The site on this target, a YqcC family protein from Marinomonas, posed a mixed chemical problem. Its helices presented greasy and aromatic side chains, while the proline-rich loops beside them exposed backbone groups suited to hydrogen bonding. The binder, an antibody Fv, faced both kinds of surface. All structures and effects on binding here were computed predictions, not measurements.

Target: METYHKLADLLLELETVLRKMDLWEMEVPTKEDLLSQEPFCIDTLSFLQWLKFILLPNFKMMIEQSVPLPTQCNISPMAEEYFTGETWKHRQVNSIIQSIKDIDELLSSTDNV

Starting design: VH: QVQLVQSGAEVKKPGSSVKVSCKASGGTFKRYLISWVRQAPGQGLEWMGWISVIGEKANYAQKFQGRVIITADESSNTAYMELNSLKSEDTAVYYCAKNKLGWDSPRILLLFSLLDIWGQGTMVTVSS VL: DIVLTQTPLSLPVSLGDQASISCRSSQSLLEGYIKNRVHWYLQKPGQSPKLLIYKVSNRESGVPDRFSGSGSGTDFTLKISRVEAEDLGVYFCSQANYDLGLTFGAGTKLELK

In silico complex, binder last:
């Protein structure tokens, strides 16, 4: 129960940060793009699309249905790689990366057993 | 190796209730999602509902809402299905089964639900 | 809710025949954020159902390679290249709805002529 509430708060935080940075509005992927079996849908989605159209809805569904959450979560290395590119050099992306690290830490903690 | 062992066959009168148990061994019961599925004689499979043990939440098929109660006891590694107000058409074999659901990898995050381990079944006969 | 329609309901065969069983979904399984995947179970006489094929085409451990699954969208197929006596029984397809509720096809009985 408490882990579900903490995760819900972190997902809201992630969405809030993306909205404040004007990164929430983006091209809607096709239905086929969303069915990629590659990590992060790397072949069909940007990382931001993956966050909005895969990560957030699927974690929300897990919370709503009270199903077991993943006990190992390591998304932040991909976030760090994505936001290291020259496009992001002069933007304050640390809040996005930290929000994702917080999700990783919550789900990978011993309290999420 | 995960195993599910169910309670024995029952004969019930119309209007009564039945409670079938499903004891799990192997794996981590707290992380199980347990479905109940019934099969009337000569008929197909009918999903009744599931319970998330860690979430302490049951979801029911609309047909059974209000008549079925699905519970779990973490201390005994046992799930239960209670069906109330029994009728002759409730005569069936009742199975518990472990859902494999969620996601195998955070990087893939593809949800699916299937029943990978099944109990042996419990015959419930409702005599008219 | 999604309805799965299996055809045929009964499939008489001789040993060594090729067999093909169809499962048709009332709605495309390419929709939404939750990946609804078709799975196949075999119920031998007097036994509990057992998982045979998961996520359309993946064989469960111990399942012979004469079993194959295929399909996408609304149409899914299970094939047996050479039927053996141990393959006799009732085959069920299944999928999960958005709320993770399960649906099953009515079953296809594979039986000797």
């Amino acid at each position: 129960m408490e882990t579900y509430h903490k995760l819900a708060d972190l997902l809201l935080e992630l969405e809030t940060v993306l909205r404040k940075m004007d990164l929430w509005e983006m091209e809607v992927p096709t239905k086929e793009d969303l069915l990629s079996q590659e990590p992060f849908c790397i072949d069909t989605l940007s990382f931001l699309q993956w966050l909005k159209f895969i990560l957030l809805p699927n974690f929300k569904m897990m919370i709503e249905q009270s199903v077991p959450l993943p006990t190992q979560c390591n998304i932040s290395p991909m976030a760090e790689e994505y936001f290291t590119g020259e496009t992001w050099k002069h933007r304050q992306v640390n809040s996005i990366i930290q929000s994702i690290k917080d999700i990783d830490e919550l789900l990978s903690s011993t309290d999420n057993v | 190796q995960v195993q599910l062992v169910q309670s024995g066959a029952e004969v019930k009168k119309p209007g009564s209730s039945v409670k079938v148990s499903c004891k799990a061994s192997g794996g981590t019961f707290k992380r199980y999602l347990i479905s109940w599925v019934r099969q009337a004689p000569g008929q197909g499979l009918e999903w009744m509902g599931w319970i998330s043990v860690i979430g302490e939440k049951a979801n029911y098929a609309q047909k059974f809402q209000g008549r079925v109660i699905i519970t779990a006891d973490e201390s005994s590694n046992t799930a239960y299905m209670e069906l109330n107000s029994l009728k002759s058409e409730d005569t069936a074999v009742y199975y518990c089964a472990k859902n494999k659901l969620g996601w195998d990898s955070p990087r893939i995050l593809l949800l699916f639900s299937l029943l990978d381990i099944w109990g042996q079944g419990t015959m419930v006969t409702v005599s008219s | 809710d999604i309805v799965l329609t299996q055809t045929p309901l009964s499939l008489p065969v001789s040993l060594g025949d090729q067999a093909s069983i169809s499962c048709r979904s009332s709605q495309s399984l390419l929709e939404g954020y939750i990946k609804n995947r078709v799975h196949w179970y075999l119920q031998k006489p007097g036994q509990s159902p057992k998982l045979l094929i998961y996520k359309v085409s993946n064989r469960e451990s111990g399942v012979p390679d004469r079993f194959s699954g295929s399909g996408s969208g609304t149409d899914f197929t299970l094939k047996i290249s050479r039927v053996e006596a141990e393959d006799l029984g009732v085959y069920f397809c299944s999928q999960a709805n958005y709320d993770l509720g399960l649906t099953f096809g009515a079953g296809t009985k594979l039986e000797l002529k």

Numbering runs sequentially along each chain, without an antibody numbering scheme. The starting Fv served as the first working design, the reference for new variants.

## Variant 1: CDR-H2 and CDR-H3

Heavy-chain G55L replaced a glycine that grazed target M1, Y4 and S66, and heavy-chain W103L replaced a tryptophan lying against target M62 and P70. The pair was predicted to impair binding severely. The complex could not be placed reliably, so the cause stayed uncertain: leucine may have crowded the glycine's position, or covered too little of the tryptophan's patch.

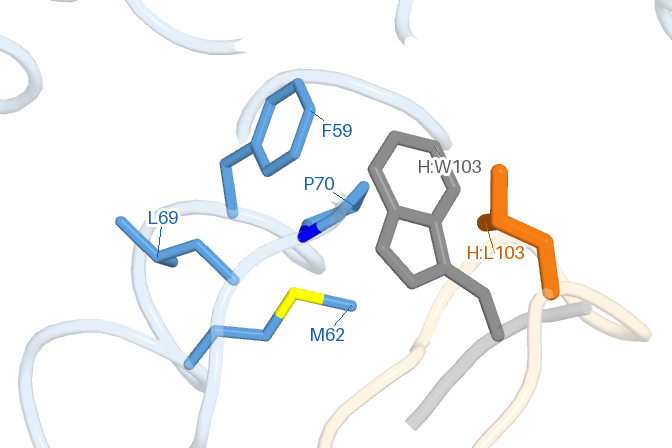
Heavy-chain W103L is overlaid on the earlier pose near target F59, M62, L69 and P70, with the old side chain gray, the new one orange and target residues blue. The close-ups each come from a single predicted structure, whose polar contacts are dashed; the description keeps to bonds found in a majority of the models.

## Variant 2: CDR-H3 and CDR-L3

Heavy-chain R107A shortened an arginine resting on target F40, while light-chain L100D charged a position touching target M61 and Q65. The modelled interface deteriorated. Alanine met target P39 instead, and aspartate made no lasting contact. Lost reach or a charge near methionine could have been responsible.

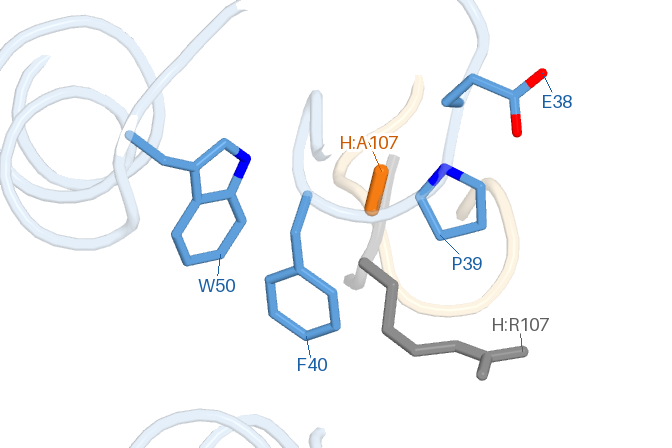
Heavy-chain R107A is shown with target E38, P39, F40 and W50.

## Variant 3: the middle of CDR-H3

Heavy-chain L109D replaced a leucine that contacted target N58 through both packing and a backbone hydrogen bond. Heavy-chain L110Y replaced one that only brushed target L34. This variant was a better predicted binder and became the working design.

Aspartate had no stable partner, but tyrosine settled against target M62. Heavy-chain S105 gained contacts with target C73 and N74, and heavy-chain P106 formed a backbone-to-backbone hydrogen bond with target F40. The pair probably reseated the loop, though neither change could be credited alone.

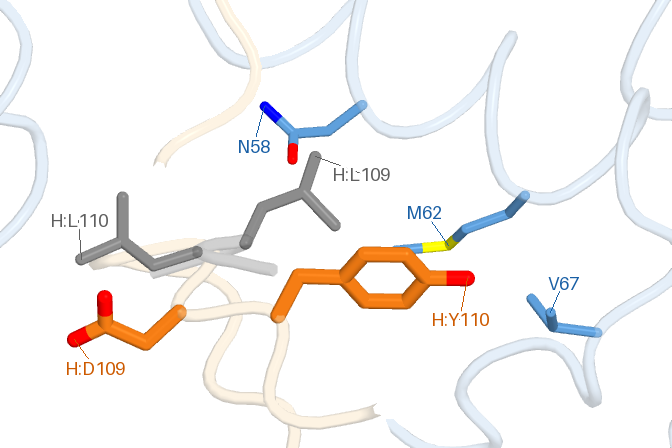
Heavy-chain L109D and L110Y appear with target N58, M62 and V67, the old binder overlaid on the new pose.

## Variant 4: CDR-H1 and CDR-L1

Heavy-chain R31Y removed an arginine that hydrogen-bonded to the backbone of target L69 and V113 and lay against T71 and V113. Light-chain R37Y removed another, bonded to the backbone of target L35 and S36. The variant was expected to be a weaker binder. Both tyrosines merely skimmed the target, suggesting that a rigid ring could not replace a flexible donor to backbone carbonyls.

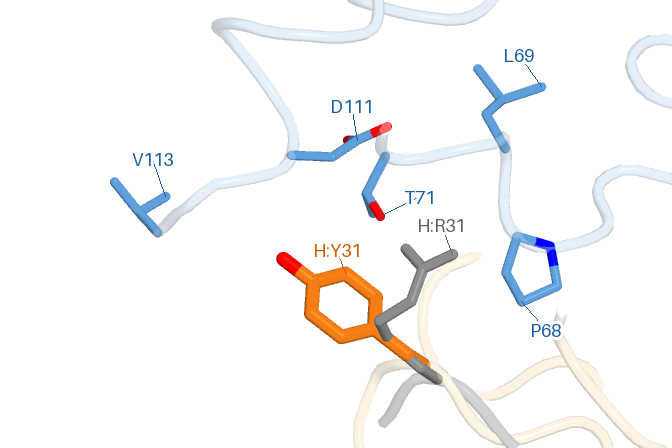
Heavy-chain R31Y is shown with target P68, L69, T71, D111 and V113.

## Variant 5: CDR-L3

Light-chain D99N neutralized an aspartate at the edge of target Q65, and light-chain G101R enlarged a glycine with no consistent contact. Predicted binding was essentially unchanged, and the working design stood. Asparagine still only grazed target Q65 and arginine found no partner, so both positions seemed peripheral.

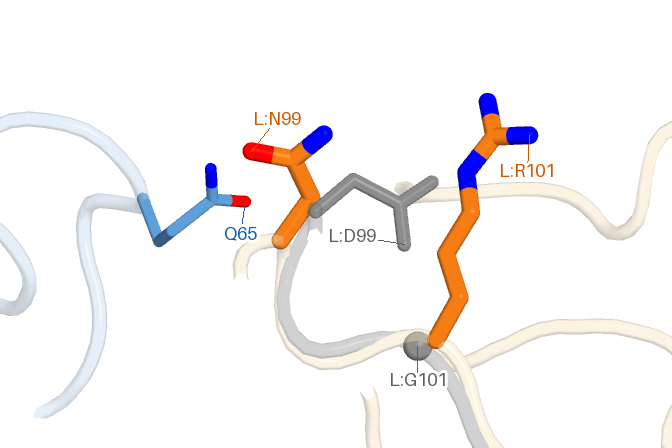
Light-chain D99N and G101R are shown with target Q65.

## Variant 6: CDR-H3 and CDR-L1

Heavy-chain D109L restored leucine where aspartate had no regular contact. Light-chain I34G removed a side chain covering target P57, N58 and M61. Together they were predicted to diminish binding. Leucine reached target W50 and L55, but glycine held nothing, and heavy-chain I108 lost target I54 and N58. The missing isoleucine, a shifted CDR-H3 or both may have outweighed the new packing.

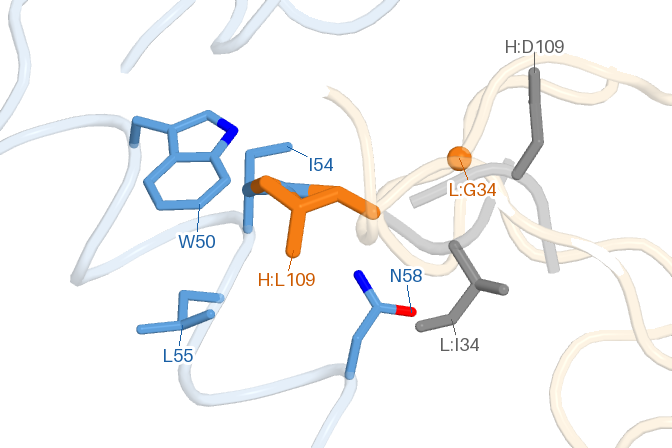
Light-chain I34G and heavy-chain D109L appear with target W50, I54, L55 and N58, the old binder overlaid on the new pose.

## Variant 7: CDR-H3 and CDR-L3

Heavy-chain P106Q replaced a proline that sat against target P39 and F40 and bonded to the F40 backbone. Light-chain L100H replaced the leucine on target M61 and Q65. The modelled interface improved, and both changes entered the working design.

Glutamine kept the bond and packing with target F40, while histidine had no persistent contact. Heavy-chain L33 gained target P68, heavy-chain R107 gained E38, and light-chain Y98 regained M61. Removing proline may have let the loop settle, but the individual contributions were unresolved.

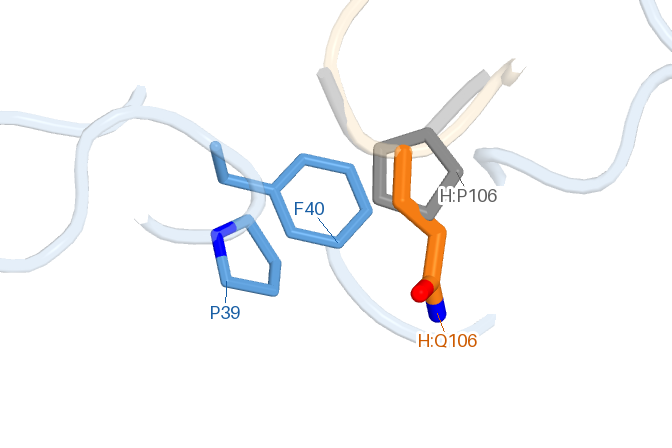
Heavy-chain P106Q is shown with target P39 and F40.

## Variant 8: neighbors in CDR-H3

Heavy-chain Q106P returned proline in place of the glutamine on target F40. Heavy-chain R107Y replaced an arginine that bonded to the backbone of target Q37 and lay along E38 and P39. The result was a much poorer predicted binder. Proline retained the F40 bond, and tyrosine covered target Q37 through P39 without arginine's hydrogen bond. Heavy-chain I108 also lost target F59. A stiffer loop and a missing donor were plausible causes.

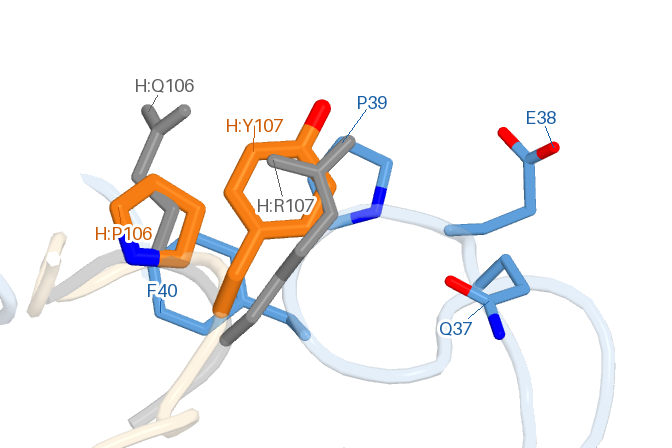
Heavy-chain Q106P and R107Y are shown with target Q37, E38, P39 and F40.

## Variant 9: CDR-L1 and CDR-L3

Light-chain K35I replaced a lysine bonded to the backbone of target S36, alongside light-chain D99N at the fringe of target M61 and Q65. The changes were predicted to impair binding. Isoleucine rested on target L35 but could not supply that hydrogen bond, and asparagine lost contact. Since D99N had been tolerated in variant 5, the lysine's removal was the likelier cause.

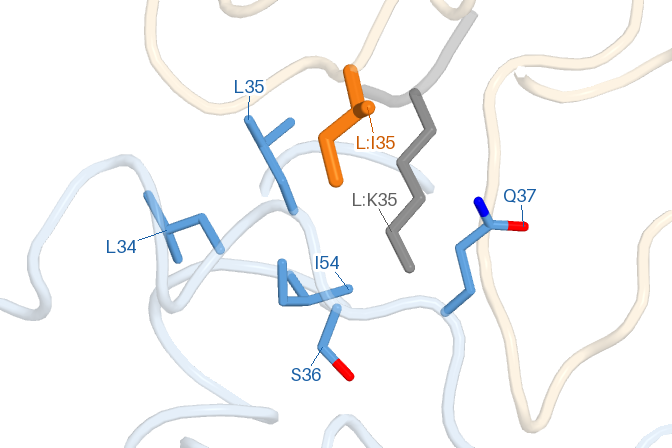
Light-chain K35I is shown with target L34, L35, S36, Q37 and I54.

## Variant 10: CDR-H3 and CDR-L1

Heavy-chain Q106P and light-chain K35I altered the residues bonded to the backbone of target F40 and S36, respectively. The modelled interface deteriorated sharply. Proline moved onto target W50, L55 and F59, isoleucine met target L34 and L35, and heavy-chain S105 lost target C73 and N74. The new greasy contacts apparently could not compensate for a displaced loop and lost hydrogen bonds.

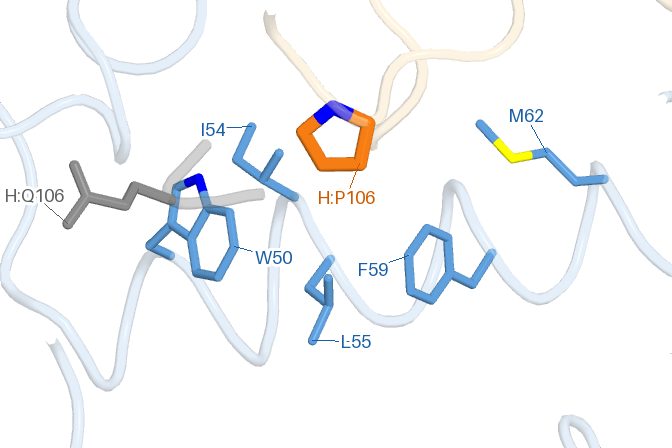
Heavy-chain Q106P appears with target W50, I54, L55, F59 and M62, the old binder overlaid on the new pose.

## Variant 11: CDR-L3

Light-chain Y98H shrank a ring lying on target M61 and M62, and light-chain D99N again changed the aspartate near target M61 and Q65. The variant was expected to bind about as well as the working design, which was retained. Histidine kept target M61, which heavy-chain F112 also reached, while asparagine made no lasting contact. A smaller ring seemed sufficient here.

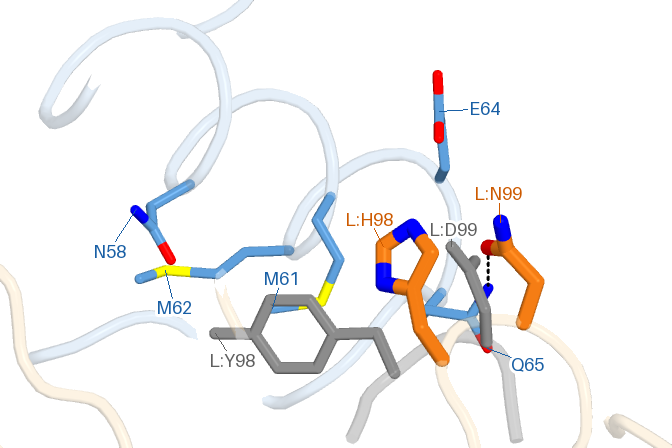
Light-chain Y98H and D99N are shown with target N58, M61, M62, E64 and Q65.

## Variant 12: CDR-H2 and CDR-L1

Heavy-chain V53P changed a valine with no sustained target contact, and light-chain K35I removed the donor to the target S36 backbone. This was expected to be a far weaker binder. Isoleucine lay on target L34 and L35, proline found no partner, and heavy-chain L33 lost target P68. The contacts did not explain so large a drop, though proline may have distorted CDR-H2.

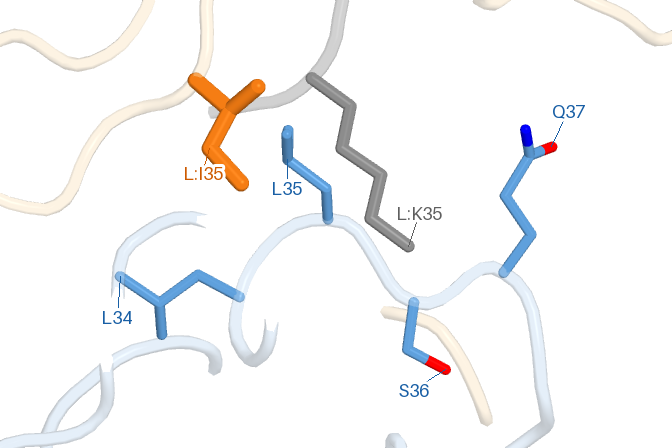
Light-chain K35I is shown with target L34, L35, S36 and Q37.

## Variant 13: CDR-H1 and CDR-H3

Heavy-chain R31Y replaced the arginine bonded to the target L69 backbone and touching V113. Heavy-chain Q106L replaced the glutamine on target F40. The pair was predicted to diminish binding greatly. No trustworthy pose emerged, leaving the cause open, although R31Y had also accompanied a decline in variant 4.

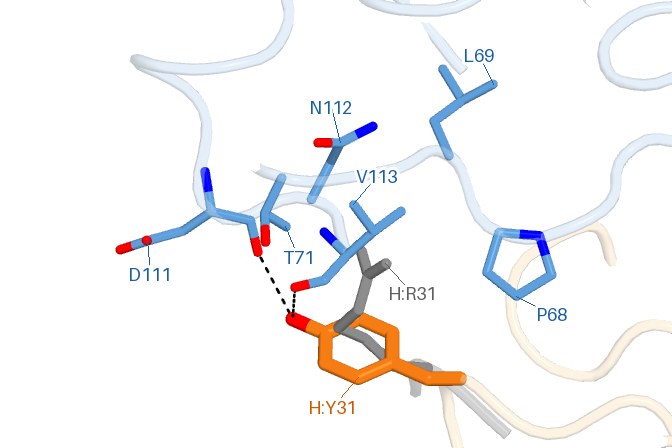
Heavy-chain R31Y is shown with target P68, L69, T71, D111, N112 and V113.

## Variant 14: CDR-H3 and CDR-L1

Heavy-chain I108F enlarged an isoleucine nestled among target W50, I54, L55, N58 and F59. Light-chain Y33N replaced a tyrosine that covered target F53 and P57 and bonded through its backbone to N58. The variant was a poorer predicted binder. Phenylalanine kept those neighbors and added target M62, which heavy-chain W103 lost, while asparagine touched only target N58. Crowding or the loss of tyrosine's ring could explain the decline.

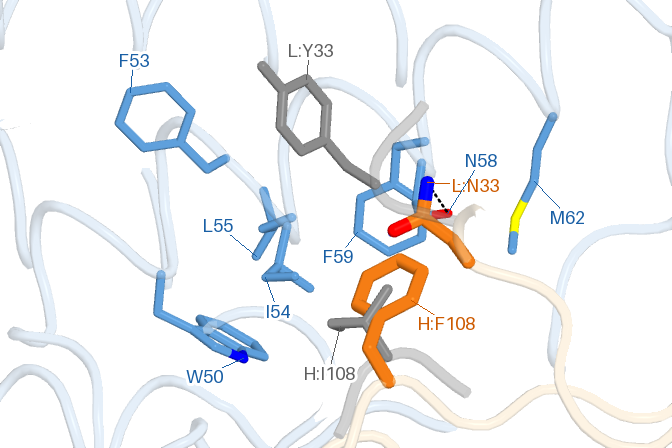
Heavy-chain I108F and light-chain Y33N are shown with target W50, F53, I54, L55, N58, F59 and M62.

## What the predictions favored

The best design was variant 7, carrying heavy-chain P106Q, L109D and L110Y and light-chain L100H. It was a far better predicted binder than the start, with a moderately confident interface.

Final design: VH: QVQLVQSGAEVKKPGSSVKVSCKASGGTFKRYLISWVRQAPGQGLEWMGWISVIGEKANYAQKFQGRVIITADESSNTAYMELNSLKSEDTAVYYCAKNKLGWDSQRIDYLFSLLDIWGQGTMVTVSS VL: DIVLTQTPLSLPVSLGDQASISCRSSQSLLEGYIKNRVHWYLQKPGQSPKLLIYKVSNRESGVPDRFSGSGSGTDFTLKISRVEAEDLGVYFCSQANYDHGLTFGAGTKLELK

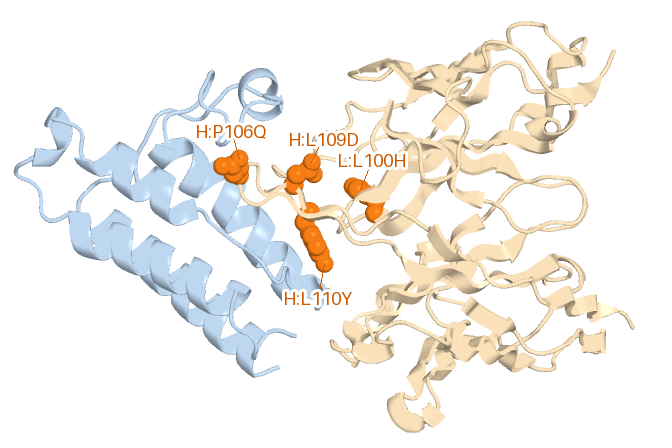
The final complex shows the target in pale blue, the binder in pale orange and side chains differing from the start as orange spheres.

Because changes came in pairs, preferences at single positions remained inferences. On the target's greasy surface, the predictions favored aliphatic heavy-chain I108 against W50, I54, L55 and F59, large aromatics at heavy-chain W103 and Y110 against M62 and P70, and light-chain Y33 against F53 and P57.

Around that core, they favored long, flexible donors to the target backbone: heavy-chain R31 to L69, heavy-chain R107 to Q37 and light-chain K35 to S36. Heavy-chain Q106 and S105 added bonds to target F40 and N74, and CDR-H2 held target E64 through S66. Aspartate at heavy-chain 109 and histidine at light-chain 100 were retained without steady contacts, while light-chain 98, 99 and 101 tolerated the changes tried.

The predictions argued against trading those donors for hydrophobic or aromatic side chains, shrinking the core aromatics, or placing proline at heavy-chain 53 or 106. Extra greasy contact did not rescue variants that gave up hydrogen bonds to the target backbone.